# Reading a nanobody interface on a BFN domain, one mutation at a time

The surface in question is mostly β-strand. Val10, Leu19, Val21, Val39, Leu40, Val89 and Phe94 make much of it greasy. Polar and charged residues interrupt it: Glu7, Thr8, Gln43 and Gln142, with Arg143 and Arg144 in a nearby loop. It belongs to a BFN domain-containing protein from Coriobacteriaceae, and the binder is a nanobody, numbered sequentially along the chain shown. Every structure and every binding result described here is a model's output; none has been measured.

Target: MVRVDIETIVMATGSVPSLVVLRERASEADGGSTAPLRVLSIQTGPFEAAAISRGIEGVRGPRPITHDLFISTLAALGARLERVEINRVEAPIFYSRLIIARNRSEEIALDARPSDALALAVRSNAPIYVEDDVMNRASSAQRRTDEESRDEELDRFDRFAHTVTPDDF

Starting nanobody, the first parent: EVQLVESGGGLVQAGGSLRLSCAASGSIDIYYLQRWYRQAPGKQRELVASIDINGFTNYVDSVKGRFTISRDNAENTLYLQMNSLKPEDTAVYYCWDLISGESVGSYWGQGTQVTVSS

A model of the two together, with the target as the first chain:
Amino acid sequence: MVRVDIETIVMATGSVPSLVVLRERASEADGGSTAPLRVLSIQTGPFEAAAISRGIEGVRGPRPITHDLFISTLAALGARLERVEINRVEAPIFYSRLIIARNRSEEIALDARPSDALALAVRSNAPIYVEDDVMNRASSAQRRTDEESRDEELDRFDRFAHTVTPDDF
Amino acid sequence: EVQLVESGGGLVQAGGSLRLSCAASGSIDIYYLQRWYRQAPGKQRELVASIDINGFTNYVDSVKGRFTISRDNAENTLYLQMNSLKPEDTAVYYCWDLISGESVGSYWGQGTQVTVSS
């Protein structure tokens, strides 16, 4: 299992798909390495991308949306989202599962679209993992981005979501 | 500023092959999505092929099995290998990149003419 973070959400219109970009988390044991951290993108719809973006931003509307309600439902039942696992790829489709814990002694694995799983993970601060096989088959090594301060979370979030229109030229 | 320059177009007989290149210059960190489009005279620009950051490819039905999109990130170059060319493939071909550099943005090349004679 490789732990990843959401690096970027590209919200696109028209024929360009929306993208959620996941980056491999740097290991403390990887000190001094200059090797690029791997990235993985998942194509999704614009509503799904927006739901993830809102969860990262912490934006709440006047009424809870489905992902807000799902987390509240888990809490009401004495359960919590332990982690999300992106566990399979059949190009171009990724599969994920929610690992839900109840009373520490019981874990339930539920199949979920990655878009829903990620929207829930950001709302519950649950860690996101990618199976080694999925990372090996679908990720690419790209230029490593510089780490940023946690105190700049709001500015960093403004960089997460980008609207791109392919016909703007 | 990112600039995209296509090359490799020209005149070719039906059944022939061409390899288009799209060289990117400027500050580029990540290629999120890369595409080839084409526009024949009097027609709308259409998607031909795409490759995403994962390496997953997609093609319009009319070119499947004949065209191959690929890239060399070390050379900052996108390719389109076009085999078994037909007169209906005659068009101006454009590359399009969705990339991260100084900011996230989409960029178009200027286009390269491909003419397939019968």

The model finds no placement of this starting nanobody that it trusts, so its contacts cannot be read.

## p.Ser100Arg

Q: Position 100 lies in CDR3. The mutation replaces a small, neutral serine, whose contacts are unknown, with long, positively charged arginine. How does the candidate compare with the parent?

A: The mutation is predicted to be advantageous, and the candidate becomes the parent. Arg100 now lightly touches the target's Glu7 and Thr8. Attraction between arginine and the acidic Glu7 may contribute, though the contact is slight.

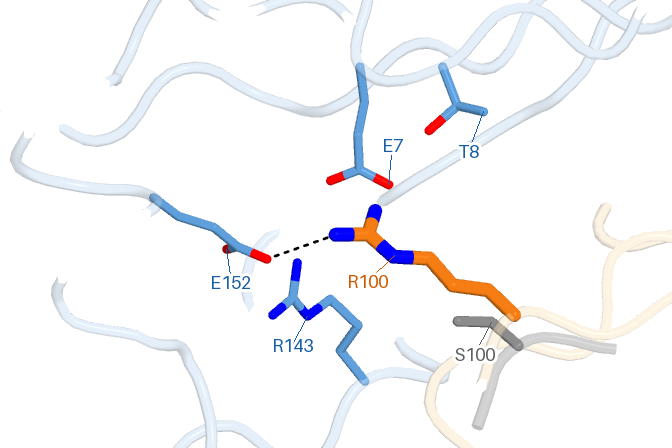
The mutation p.Ser100Arg, with the old side chain gray, the new one orange, and target residues Glu7, Thr8, Arg143 and Glu152 blue. Throughout, dashed lines are the polar contacts of just the one model drawn; the description keeps to bonds found in a majority of the models.

## p.Tyr31His and p.Leu98Phe

Q: In CDR1, Tyr31 uses its backbone to hydrogen-bond with the target's Gln142. In CDR3, Leu98 lightly touches Val10, Val16 and Leu19. What happens when they become histidine and phenylalanine?

A: Predicted binding is severely reduced, so the parent stays. The model offers no reliable placement, hence no new contacts. Phenylalanine is bulkier than leucine and may fit poorly among these residues, but the pair does not show which mutation does the harm.

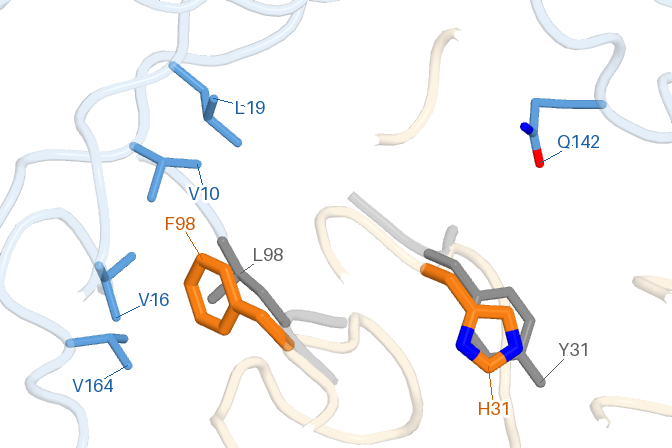
The mutations p.Tyr31His and p.Leu98Phe, near target residues Val10, Val16, Leu19, Gln142 and Val164.

## p.Ile30Val and p.Leu98Val

Q: Ile30, in CDR1, makes light contact with the target's Glu7, Arg23 and Gln142; Leu98 is as before. Both side chains are now trimmed to valine. Does the interface accept this?

A: The pair is predicted to be strongly damaging, and the parent is kept. Again no trustworthy placement emerges. Valine is still hydrophobic but smaller, so lost contact area is a plausible cause, at one position or both.

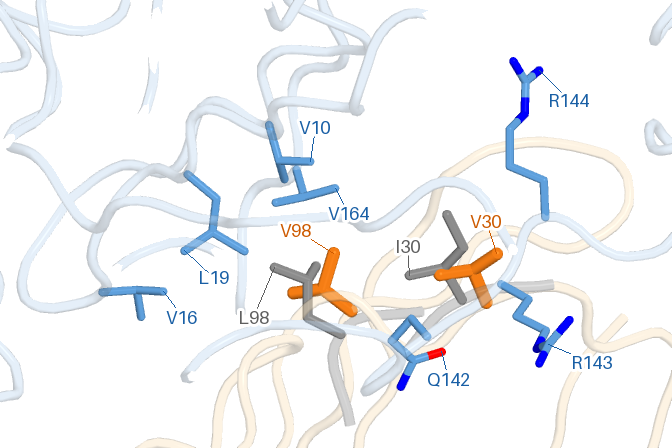
The mutations p.Ile30Val and p.Leu98Val, near target residues Val10, Val16, Leu19, Gln142, Arg143, Arg144 and Val164.

## p.Asp52Glu and p.Arg100Lys

Q: Asp52, in CDR2, lightly touches the target's Gln43, while Arg100 touches Glu7 and Thr8. Both mutations preserve charge: aspartate to glutamate, arginine to lysine. Is that enough?

A: No: the candidate is predicted to diminish binding greatly, and the parent stands. The interface cannot be placed with confidence. Since both charges survive, charge alone does not account for the drop; side-chain size and shape probably matter at one or both sites.

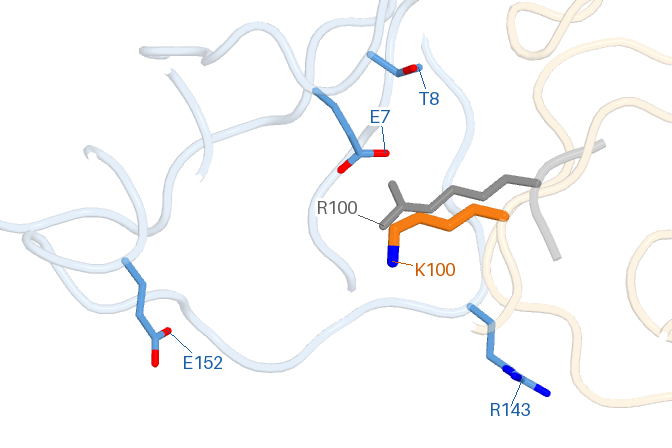
The mutation p.Arg100Lys, near target residues Glu7, Thr8, Arg143 and Glu152.

## p.Tyr32Lys and p.Leu33Glu

Q: Two CDR1 neighbors change. Tyr32 hydrogen-bonds to the target's Thr8 and packs against Val10, Leu19 and Val21; Leu33 packs against Pro17. What do lysine and glutamate do here?

A: They are predicted to be highly damaging together, and the parent is unchanged. No dependable pose remains to examine. Charged side chains are likely a poor match for these largely hydrophobic surroundings, though the two effects are not separated.

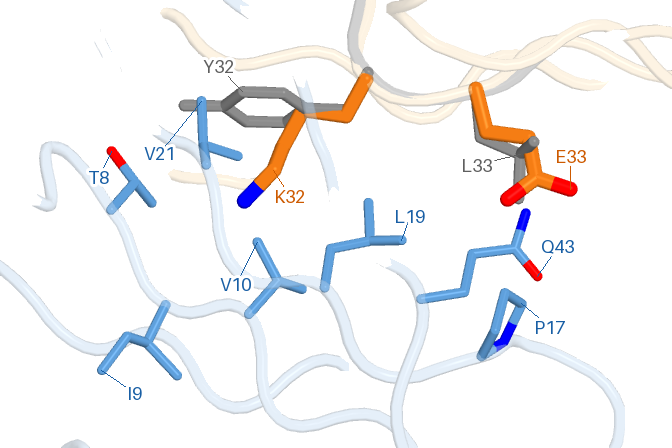
The mutations p.Tyr32Lys and p.Leu33Glu laid onto the parent's pose, near target residues Thr8, Ile9, Val10, Pro17, Leu19, Val21 and Gln43.

## p.Gly105Arg

Q: Gly105, in CDR3, has no lasting contact with the target. What does a long, charged arginine bring?

A: The mutation is predicted to be tolerated: binding is about unchanged, and the parent is retained. Arg105 lightly touches Thr165 as the pose shifts, while backbone hydrogen bonds from Tyr31 to Gln142 and from Ile53 to Ser140 disappear. The small gain and these losses may offset each other.

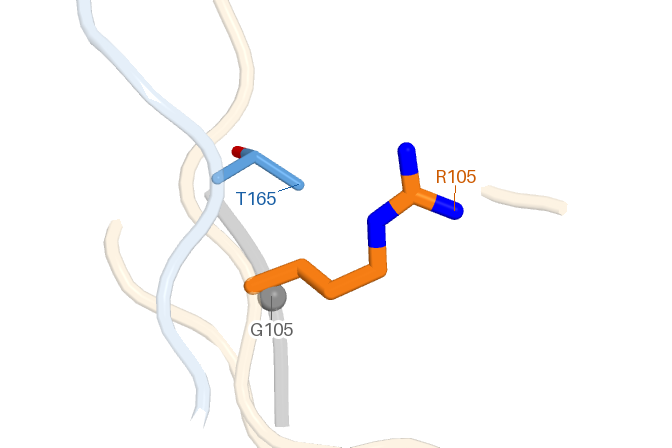
The mutation p.Gly105Arg, near target residue Thr165.

## p.Tyr32Phe and p.Arg100Ser

Q: Tyr32 has the Thr8 hydrogen bond and the hydrophobic packing described above; Arg100 touches Glu7 and Thr8. Phenylalanine keeps the aromatic ring but drops the hydroxyl, and serine drops arginine's length and charge. Can the parent spare these features?

A: Predicted binding is drastically reduced, so the parent remains. The model cannot settle on a pose. Lost polar interactions near Glu7 and Thr8 are a reasonable suspicion, but the pair leaves each mutation's share unknown.

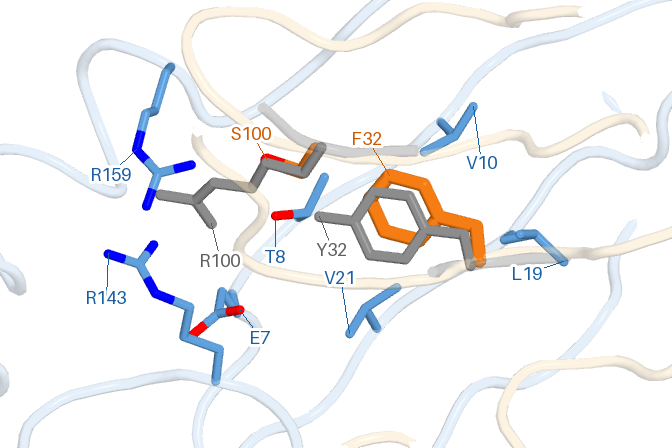
The mutations p.Tyr32Phe and p.Arg100Ser, near target residues Glu7, Thr8, Val10, Leu19, Val21, Arg143 and Arg159.

## p.Tyr31Ile and p.Gly105Arg

Q: The arginine at 105 returns, now with isoleucine at 31. In the parent, Tyr31 makes its backbone hydrogen bond to Gln142 and Gly105 makes no lasting contact. Does the combination behave differently?

A: It is predicted to boost binding, and both mutations enter the parent. Ile31 lightly touches Gln142, and Arg105 has no steady contact. Elsewhere Arg100 gains a hydrogen bond to Thr8 and Val104 packs against Val164, while Ile53 loses Leu40. As arginine 105 alone is neutral, the gain probably depends on Ile31, by itself or in combination.

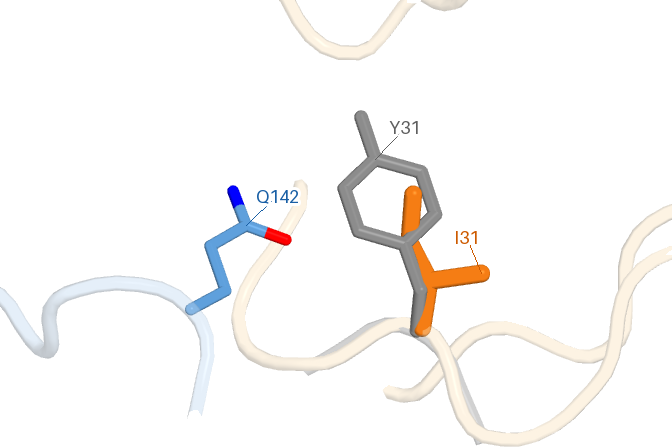
The mutation p.Tyr31Ile, near target residue Gln142.

## p.Asp29Trp and p.Leu33Pro

Q: Asp29, in CDR1, lightly touches the target's Gln142, Arg143 and Arg144, and Leu33 packs against Pro17. How do tryptophan and proline fare in their places?

A: The pair is predicted to be severely damaging; the parent does not change. No credible placement results. Tryptophan removes a negative charge that sits near two arginines, which may hurt, but proline's contribution cannot be told apart.

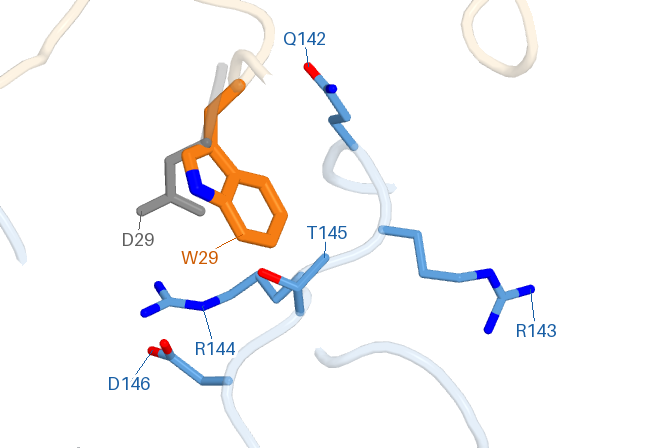
The mutation p.Asp29Trp laid onto the parent's pose, near target residues Gln142, Arg143, Arg144, Thr145 and Asp146.

## p.Ile31Ser

Q: Ile31 lightly touches the target's Gln142. What follows if this hydrophobic side chain becomes small, polar serine?

A: Predicted binding is reduced, clearly but not drastically, and the parent keeps Ile31. Ser31 has no steady contact. Tyr32 gains a hydrogen bond to Glu7, but Arg100 loses the one to Thr8. Serine's smaller size may explain the missing contact at 31.

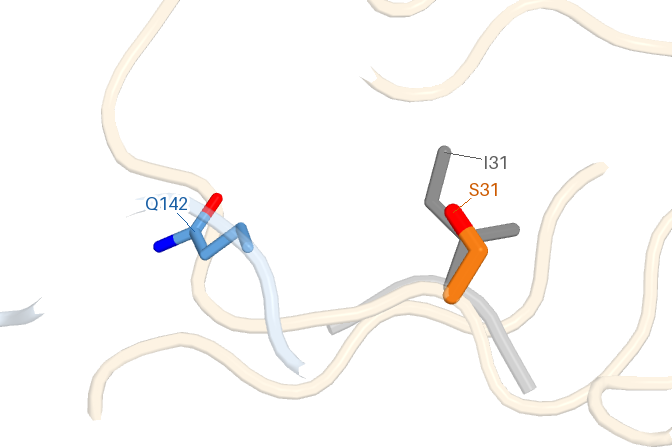
The mutation p.Ile31Ser, near target residue Gln142.

## p.Leu98Phe and p.Arg100Glu

Q: In the current parent, Leu98 packs against the target's Val16 and Val164. Arg100 forms a salt bridge with Glu7 and a hydrogen bond to Thr8, despite lying near Arg23 and Arg144. What do phenylalanine and glutamate change?

A: The candidate is predicted to diminish binding profoundly, and the parent holds. Its pose is too uncertain to interpret. Glutamate at 100 would set a negative charge against Glu7, a likely source of repulsion, although the bulkier residue at 98 may also contribute.

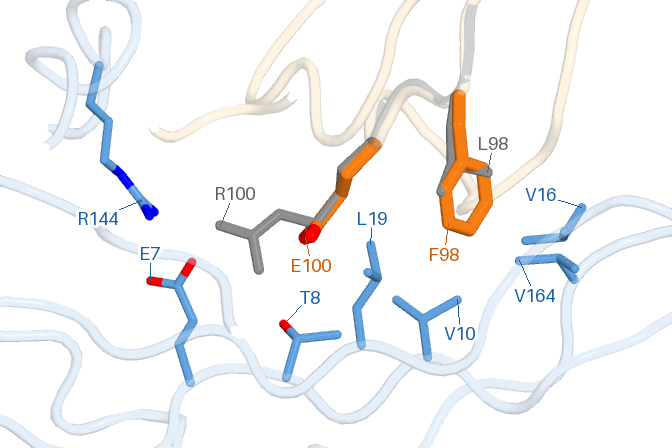
The mutations p.Leu98Phe and p.Arg100Glu laid onto the parent's pose, near target residues Glu7, Thr8, Val10, Val16, Leu19, Arg144 and Val164.

## p.Asn54Gly and p.Phe56Tyr

Q: Both positions are in CDR2. Asn54 packs against the target's Leu40, Ser41 and Ala138, and its side chain hydrogen-bonds to the backbone of Ser41. Phe56 packs against Val89, Ala91, Pro92 and Phe94. Can glycine and tyrosine replace them?

A: Together they are predicted to be heavily damaging, so neither is carried forward. The model yields no convincing pose. Glycine has no side chain with which to keep Asn54's interactions, a probable loss, but tyrosine's effect is not isolated.

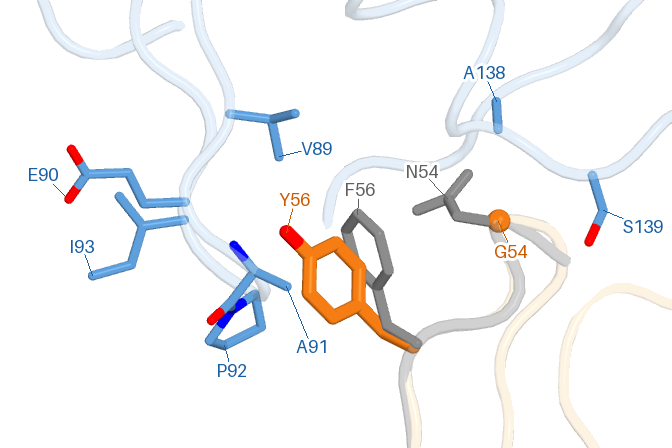
The mutations p.Asn54Gly and p.Phe56Tyr laid onto the parent's pose, near target residues Val89, Glu90, Ala91, Pro92, Ile93, Ala138 and Ser139.

## p.Asn58Ser and p.Ser106Ala

Q: Asn58, in CDR2, has no steady contact, while Ser106, in CDR3, lightly touches the target's Thr165 and Asp167. What do these two small changes do?

A: They are predicted to be advantageous, and both join the parent. The pose shifts: Ala106 lightly touches Val16, Ser58 still contacts nothing steadily, and Trp96 packs against and hydrogen-bonds to Ser15. Val104 loses His162 and Val164. These mixed changes do not clearly explain the gain, nor say which mutation supplies it.

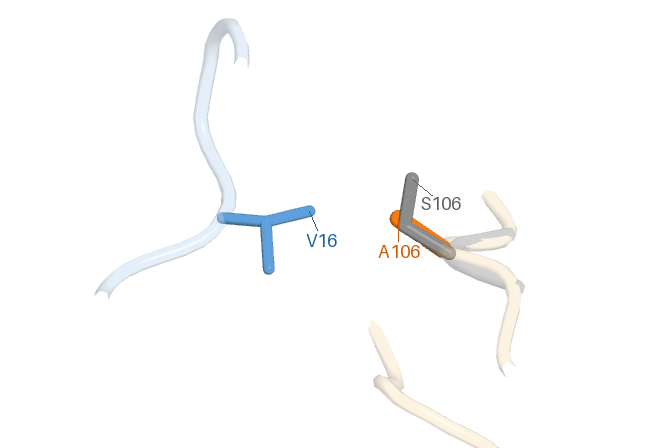
The mutation p.Ser106Ala, with the old binder laid onto the new pose, near target residue Val16.

## p.Ile53Leu and p.Leu98Ile

Q: Ile53, in CDR2, packs against the target's Val39 and Ser41, and Leu98 packs against Val16. Each swaps to the other's residue type, keeping size and hydrophobicity nearly constant. Does shape alone matter?

A: Predicted binding is improved, and the pair is adopted. Leu53 now packs against Val39, Leu40, Ser41 and Gln142; Ile98 packs against Val10 and Val164. With the shifted pose, Arg45 packs against Phe169, Asp52 hydrogen-bonds to Gln43, and Trp96 trades Ser15 for Pro166. Better-matched hydrophobic shapes are a plausible reason, with credit shared.

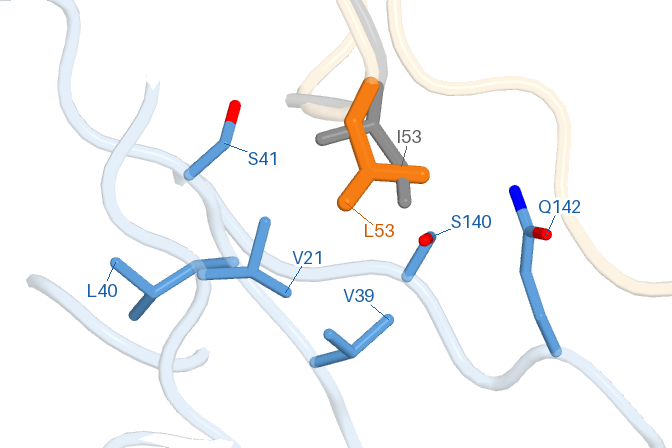
The mutation p.Ile53Leu, with the old binder laid onto the new pose, near target residues Val21, Val39, Leu40, Ser41, Ser140 and Gln142.

## p.Phe56Val

Q: Phe56 packs against the target's Val89, Ala91, Pro92, Phe94 and Ala138. Can a smaller, non-aromatic valine do its work?

A: The mutation is predicted to be extremely damaging, and the parent keeps Phe56. No pose can be trusted. Valine probably fills too little of the space among these residues; here a single mutation carries the whole effect.

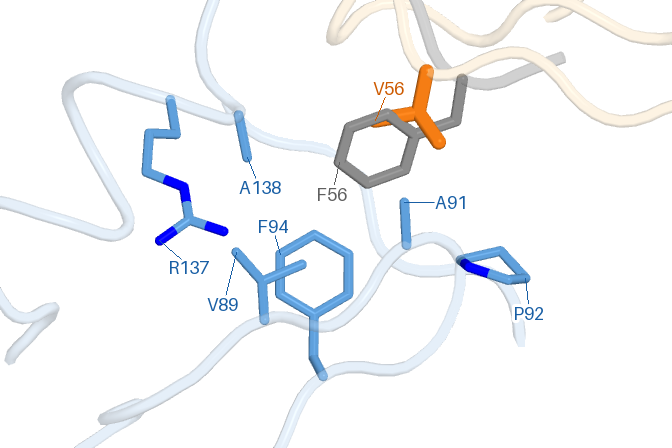
The mutation p.Phe56Val, near target residues Val89, Ala91, Pro92, Phe94, Arg137 and Ala138.

## The best design

The overall best is the candidate that introduces Leu53 and Ile98. It also carries Arg100, Ile31, Arg105, Ser58 and Ala106, is predicted to bind far better than the starting nanobody, and has a confidently modelled interface.

Best nanobody: EVQLVESGGGLVQAGGSLRLSCAASGSIDIIYLQRWYRQAPGKQRELVASIDLNGFTSYVDSVKGRFTISRDNAENTLYLQMNSLKPEDTAVYYCWDIIRGESVRAYWGQGTQVTVSS

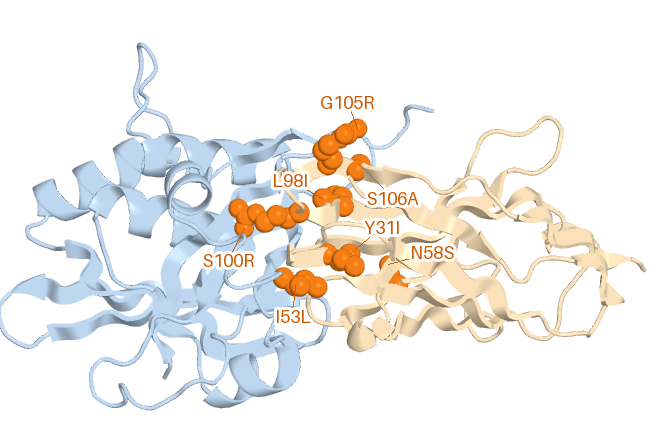
The whole complex, with the target pale blue, the binder pale orange, and side chains that differ from the start shown as orange spheres.

## What this target wants from a binder

The predictions favor a hydrophobic core with selected polar contacts. Phe56 has the clearest case: it packs into the region around Val89, Pro92 and Phe94, and valine alone is strongly disfavored there. At 31, isoleucine is favored over serine.

Leucine at 53 and isoleucine at 98 suit the strand surface in the best model, but they arrive together. At 98, valine and phenylalanine appear only in failed pairs, so caution about smaller or bulkier residues is provisional. Tyr32 packs against Val10 and Val21, and Leu33 against Pro17; keeping both is prudent, since every pair that changes either one is predicted to do badly.

Among polar positions, Asn54 reaches the backbone of Ser41 and Asp52 reaches Gln43. Arg35 hydrogen-bonds to the backbone of Ser15, though no mutation tests it. Arginine at 100 is favored over serine in the starting design, while lysine and glutamate there are tried only alongside other changes. Arginine at 105 is neutral alone, so it earns no separate credit.

The predictions advise against shrinking Phe56 and against serine at 31. More tentatively, they caution against charge at 32 and 33, loss of the Asn54 side chain, and a negative charge facing Glu7.